Side-chain changes in a nanobody against an RND transporter

The target was an RND transporter from Pseudomonadota, possibly a single domain of it.

Target sequence: MSHSRRVAIVILLGLVLASCDKKPPEAPPSLPRVERPVLVLNLKPEATLRINIPRAALVERGGIPGVFVLNEAGEARFRLVRPGRTGGTQVEILSGLHGNETLVLGELGAVHDGTPVATK

Starting nanobody, numbered sequentially along the chain: QVQLQESGGGLVQAGGSLRVSCAASGRTFSDYTFAWFRQAPGKEREFLAAMSWNRKTHYGDSVRGRFTISRDYAKNSVDLQLDGLRPEDTAVYYCAANPNQVMSTLSEFYDYWGQGTQVTVSS

The predicted pose of the binder on its target:
Amino acid sequence: MSHSRRVAIVILLGLVLASCDKKPPEAPPSLPRVERPVLVLNLKPEATLRINIPRAALVERGGIPGVFVLNEAGEARFRLVRPGRTGGTQVEILSGLHGNETLVLGELGAVHDGTPVATK
Amino acid sequence: QVQLQESGGGLVQAGGSLRVSCAASGRTFSDYTFAWFRQAPGKEREFLAAMSWNRKTHYGDSVRGRFTISRDYAKNSVDLQLDGLRPEDTAVYYCAANPNQVMSTLSEFYDYWGQGTQVTVSS
């Protein structure tokens, strides 16, 4: 009785842990899919010391400067950056980018965190 | 300074395949990014694929799984294999390049362009 009850409790606890797994996000809200141009950074390590992006990629949300980065699922994710010098159509990014991101370009007013993006 | 020349276009039946090539005249810099675009009459230029300096690739969503970009070091060329061709793939295919470490779907990010090669897909 005691050994079979302990095994059953362990199995049930395993099932309870799996059934209480709300750590993965729920299915994202149904956001409208957009088509946008992108910029794929693929910088050599030495070039990551001084990253410049088009000013058009830089946005503010709630007073916070950032960019939209495309994840592996094709969704835009807002990422805080620290902008630096502006030169013509480019802006230096002092922190927040690694040099391997895919940035969303174009009209960004309709782009939100989680927006599905088809690269145009 | 750098000149690009496309070749390999032509007439092909729907469902067929073609390979278009982009040769750079003179020396090819190892740091160059190459891209393929196409333009059908009356339409905007459309991004197809790009290859970075370290051979990382990016493909446009419209050609997913049908087109493959590759590099031929012996010929100093960047090729685009076009499979499963349909009449709507009929266009002039353009090679483009820039000396930076960025791939973009926007044509304005590329400094050098070829004259294009016509691909015509019959029904």

Every structure and every effect on binding described here was predicted by computation, and none was measured.

Mutant 1. We began with S104→A, in the binder's CDR3. According to the prediction, this mutant bound the target better than the starting design. The serine had made a hydrogen bond to the backbone of target V38, whereas alanine only grazed target V38 and L39. Nearby, binder V102 picked up a contact with target L41. The hydroxyl was apparently dispensable, and a small nonpolar side chain may have let the loop settle against this hydrophobic strand. The mutant became the incumbent, the design on which further changes were made.

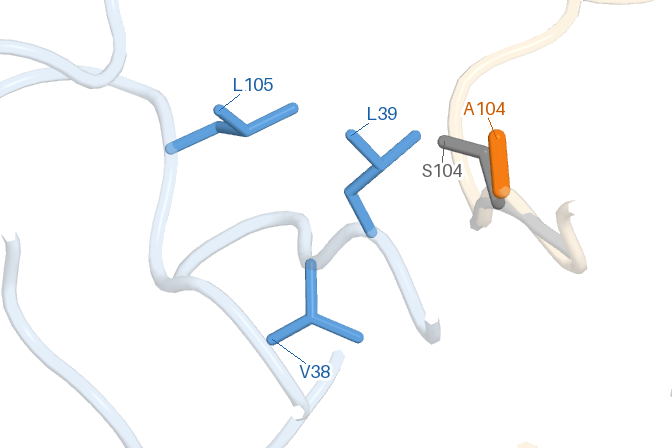
S104→A is shown beside target V38, L39 and L105, with the old side chain in gray, the new one in orange and target residues in blue. Only one of the repeated predictions is pictured each time, with dashes for its possible hydrogen bonds; only those that persist from model to model count as bonds in the text.

Mutant 2. With S52→N/L106→I, in CDR2 and CDR3 respectively, the nanobody likely ranked below the incumbent as a binder. Asparagine still rested against target N42 but lacked the serine's hydrogen bond to it. Isoleucine kept the leucine's contact with target P37 and also reached target L105, which binder F109 stopped touching. Either the missing bond or the rearranged packing could have been responsible, and neither change was kept.

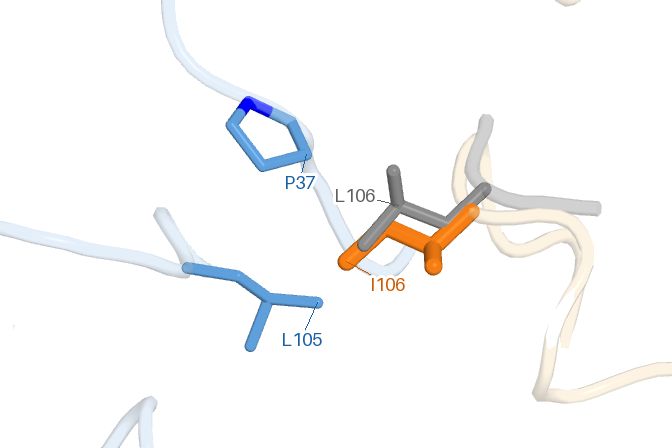
L106→I is shown with target P37 and L105.

Mutant 3. Against the incumbent, the CDR3 mutant Q101→L lost heavily on predicted affinity. The glutamine had lain against target L43 and K44 while its backbone hydrogen-bonded to that of target N42. Leucine retained only the K44 contact, and binder V102 came away from target L41. A branched, nonpolar side chain seemed to disturb the way this stretch of loop paired with the target chain.

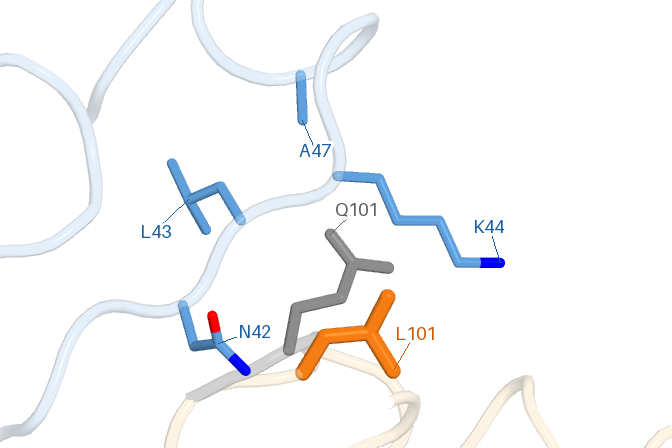
Q101→L is shown with target N42, L43, K44 and A47.

Mutant 4. Next came Y59→S/Q101→Y, spanning CDR2 and CDR3, and the prediction was for weaker binding than the incumbent's. Binder position 59 only brushed target T119, before and after. Tyrosine at 101 preserved the backbone bond to target N42 and the packing against target L43 and K44. Elsewhere, binder D61 drew closer to target T119, but binder D31 lost its salt bridge to target K44, and binder K56 left target N42. Those losses may have outweighed the gain, though they could not be assigned to either change.

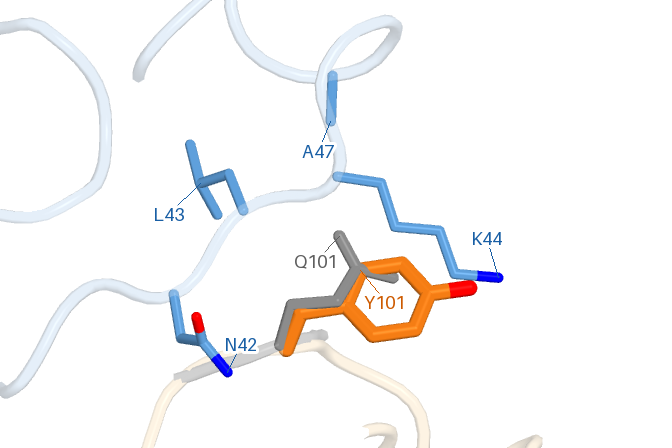
Q101→Y appears alongside target N42, L43, K44 and A47.

Mutant 5. With T105→F/L106→A, both in CDR3, the binder was expected to fall far below the incumbent. The threonine had hydrogen-bonded to the target backbone at V38 and K120. Phenylalanine kept the main-chain pairing with V38 and lay against target V38, T119 and K120, but had no hydroxyl to offer. Alanine all but gave up the leucine's contact with target P37. Binder D61 also parted from target A118, and binder V102 from target L41. The added aromatic surface apparently could not repay these losses.

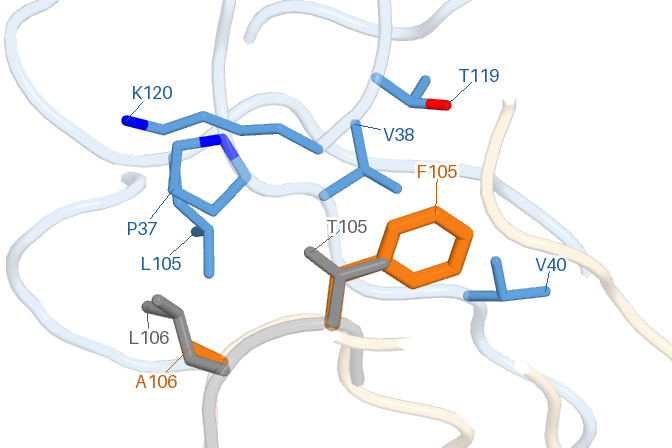
T105→F/L106→A is shown among target residues including P37, V38, T119 and K120.

Mutant 6. The CDR3 mutant Q101→G/M103→S lost to the incumbent by a wide margin on computed affinity. The backbone bonds to target N42 and V40 survived. What disappeared was side-chain packing, the glutamine's against target L43 and K44 and the methionine's against target V40. Binder A104 gained contact with target L39, while binder K56 and V102 let go of target N42 and L41, respectively. This suggested that backbone pairing needed the support of side chains covering the target surface.

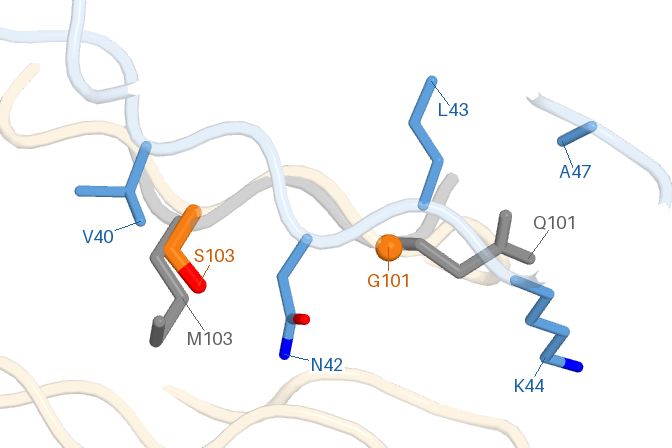
Q101→G/M103→S is shown with target V40, N42, L43, K44 and A47.

Mutant 7. According to the prediction, K56→R/H58→K, in CDR2, bound about as well as the incumbent. Arginine kept the contact with target N42 and added a hydrogen bond to the backbone of target L41. Lysine at 58 touched target V40 and T119, as histidine had, and hydrogen-bonded to T119, against which binder D61 and T105 now also packed. The extra contacts brought no clear benefit, perhaps because ordering and desolvating long charged side chains has a cost. The incumbent stayed.

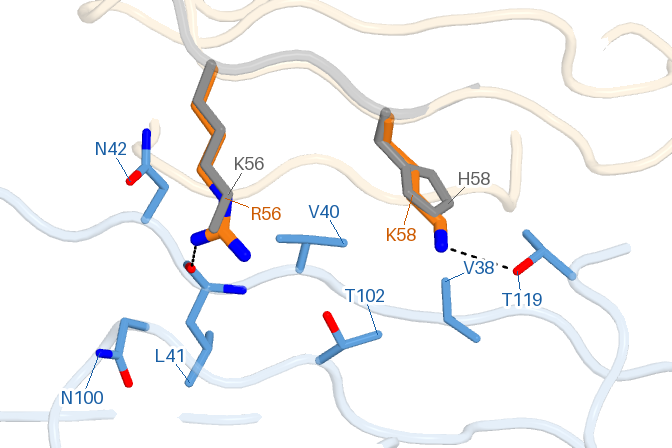
K56→R/H58→K is shown among target residues including V40, L41, N42 and T119.

Mutant 8. With A104→M, in CDR3, the nanobody ranked below the incumbent in modelled binding. Where alanine had hardly met the target, methionine reached target L39 and L105. However, binder V102 lost target L41 and binder F109 lost target L105. The larger side chain seemed to make its contacts at its neighbours' expense. Taken with the original serine, this pointed to a position best filled by something both small and nonpolar.

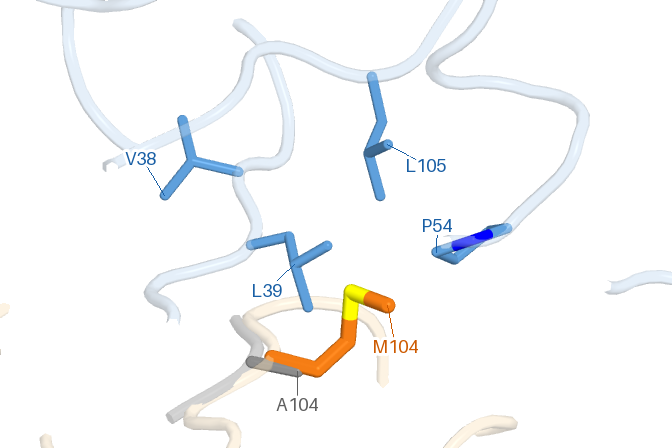
A104→M is shown with target V38, L39, P54 and L105.

Mutant 9. Against the incumbent, H58→Y/F109→Y, in CDR2 and CDR3, won on predicted affinity. Tyrosine at 58 kept the histidine's contacts with target V40 and T119, extended to target V38 and hydrogen-bonded to T119. Binder D61 gained packing against T119 too. Tyrosine at 109 touched only target P54, where phenylalanine had also covered target L39 and L105. A ring with a hydroxyl plausibly suited the valines and threonine facing position 58, but neither change was tested alone. Both passed into the new incumbent.

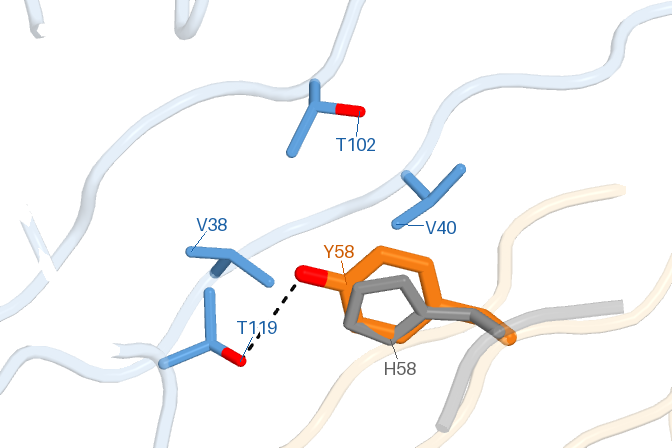
H58→Y is shown with target V38, V40, T102 and T119.

Mutant 10. The mutant S52→K/T105→V, in CDR2 and CDR3, was predicted to bind far worse than the incumbent. It could not be placed reliably on the target, so its contacts were unknown. In the incumbent, the serine hydrogen-bonded to target N42, and the threonine to the target backbone at V38 and K120. Lysine is much longer than serine, and valine has threonine's shape without its hydroxyl, so either might have disrupted a close polar fit.

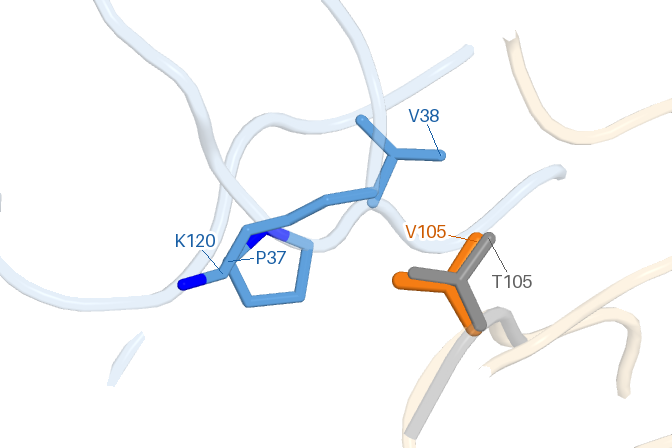
T105→V is shown with target P37, V38 and K120, with the mutant superimposed on the earlier design's pose.

Mutant 11. With K56→L/T105→I, in the same loops, the nanobody likely ranked far below the incumbent as a binder. Again, its position on the target was too uncertain for contacts to be read. Leucine replaced a lysine that had rested on target N42, and isoleucine removed the hydroxyl beside target V38 and K120. Suspicion of binder position 105 grew, although the accompanying change could have contributed.

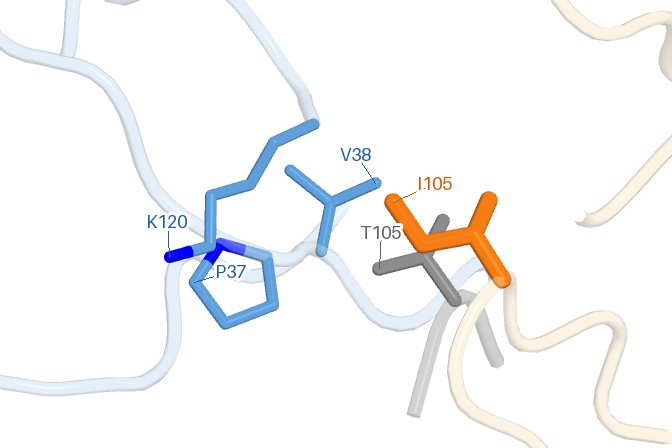
T105→I is shown with target P37, V38 and K120.

Mutant 12. Set against the incumbent, K56→Y in CDR2 lost on modelled affinity. Tyrosine leaned on target N42 just as lysine had, and nothing else was gained or lost. The change exchanged a flexible, charged side chain for a rigid ring, but the contacts did not explain the result.

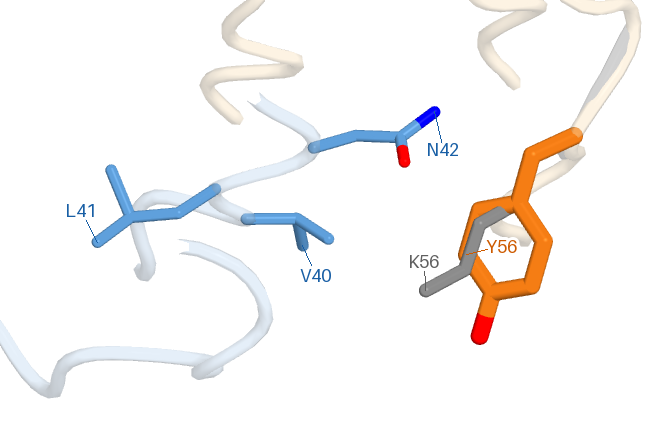
K56→Y is shown with target V40, L41 and N42.

Mutant 13. According to the prediction, N54→V in CDR2 bound far worse than the incumbent. The asparagine had hydrogen-bonded to target N42, which valine scarcely reached. The salt bridge between binder D31 and target K44 went as well. Valine's side chain cannot partner an amide, and removing that bond may have loosened the surrounding polar patch.

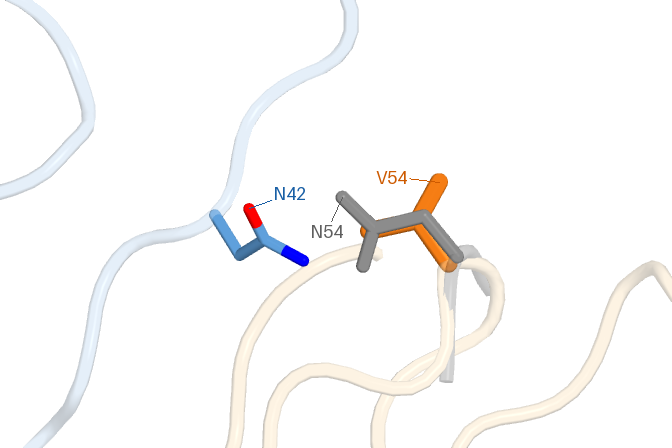
N54→V is shown beside target N42.

Mutant 14. With V102→I/T105→R, both in CDR3, the binder was computed to rank far below the incumbent. Isoleucine covered target L39 and L41 as valine had. Arginine lay against target K120 but made none of the threonine's hydrogen bonds, even the main-chain one to target V38. Binder Y58 lost its hold on target V38 and T119, while binder W53 gained contacts with target L43 and P45. The pattern suggested that arginine had unseated one end of the interface, though its effect was not isolated.

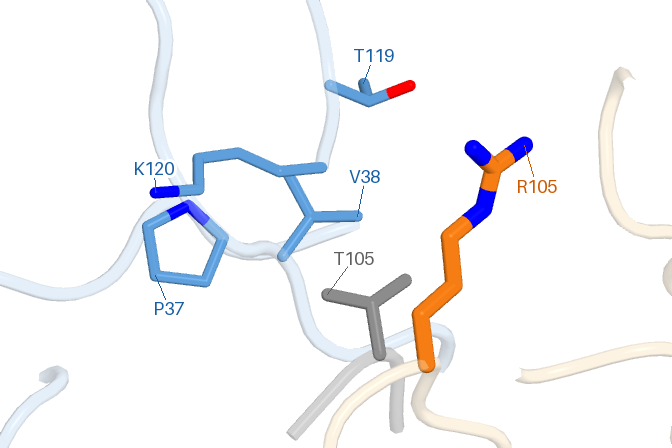
T105→R is shown with target P37, V38, T119 and K120.

Mutant 15. The CDR3 mutant P99→D/N100→K beat the incumbent on expected affinity. Neither original residue had made a lasting contact with the target. The aspartate made none either, and the lysine only skimmed target L43, so direct contacts did not account for the gain. Removing a proline and adding opposite charges may have altered the loop's preferred shape. Both changes were carried forward.

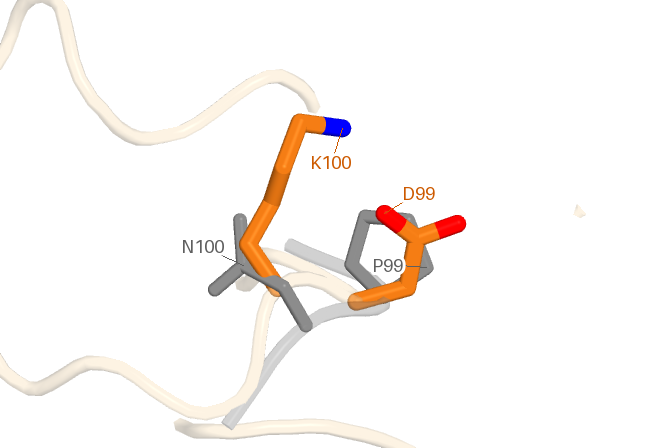
P99→D/N100→K is shown with no target residue near enough to be drawn.

Mutant 16. For S52→Y/Y58→F, both in CDR2, the prediction was far weaker binding than the incumbent's. Tyrosine at 52 packed against target V40 and N42 and bonded to the V40 backbone, but gave up the serine's hydrogen bond to N42. Phenylalanine at 58 touched target V38, V40 and T119 without the tyrosine's bond to T119. Binder D61 lost its bond to the T119 side chain, and binder Q101 its bond to the backbone of target K44. Added packing again seemed a poor exchange for polar contacts, and the incumbent stayed.

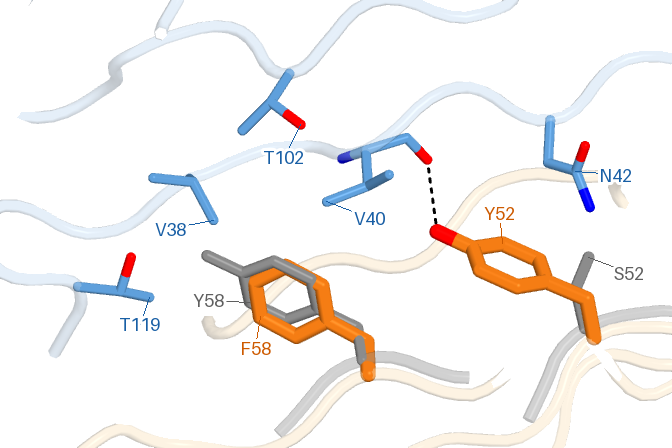
S52→Y/Y58→F is shown among target residues including V38, V40, N42 and T119.

The best design overall was mutant 15, which carried H58→Y/P99→D/N100→K/S104→A/F109→Y. It was predicted to bind far better than the starting nanobody, and its interface was modelled with confidence.

Final sequence: QVQLQESGGGLVQAGGSLRVSCAASGRTFSDYTFAWFRQAPGKEREFLAAMSWNRKTYYGDSVRGRFTISRDYAKNSVDLQLDGLRPEDTAVYYCAANDKQVMATLSEYYDYWGQGTQVTVSS

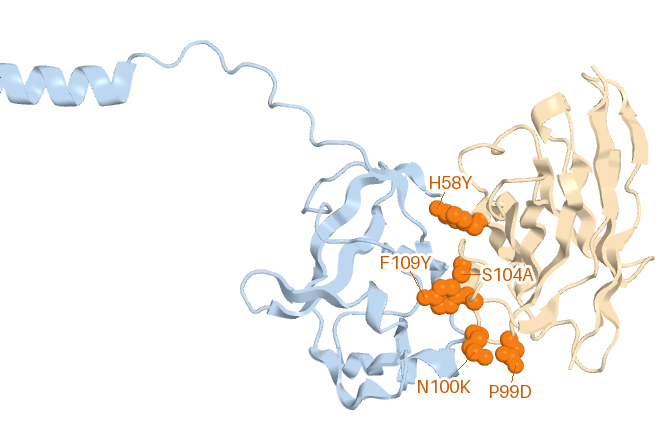
The whole final complex is shown with the target in pale blue, the binder in pale orange and the side chains that differ from the start as orange spheres.

So what did this target want? The predictions favored a CDR3 running along the target from V38 to N42, with binder Q101, M103 and T105 pairing backbone to backbone with target N42, V40 and V38, respectively. They favored glutamine at 101 to cover target L43 and K44, a small nonpolar residue at 104 and, apparently, the threonine hydroxyl at 105. Hydrophobic packing surrounded this pairing: binder V102 on target L39 and L41, M103 on target V40, L106 on target P37, and Y109, in the final model, on target L39, P54 and L105.

Outside CDR3, the predictions favored short polar side chains at binder 52 and 54 to bond with target N42, with W53 and K56 alongside and the acidic D31 facing target K44. Binder Y58 and the framework residue D61 supplied hydrogen bonds to target T119. The tyrosines at 58 and 109 were supported only as a pair, as were binder D99 and K100.

The clearest things to avoid, each predicted to weaken binding on its own, were valine at binder position 54, leucine at 101 and, less severely, tyrosine at 56 and methionine at 104. Every mutant that enlarged S52 or replaced T105 also fared worse, though always with another change present. Overall, the predictions favored preserving the close hydrogen bonds and the packing around them over adding bulk to reach more of the target.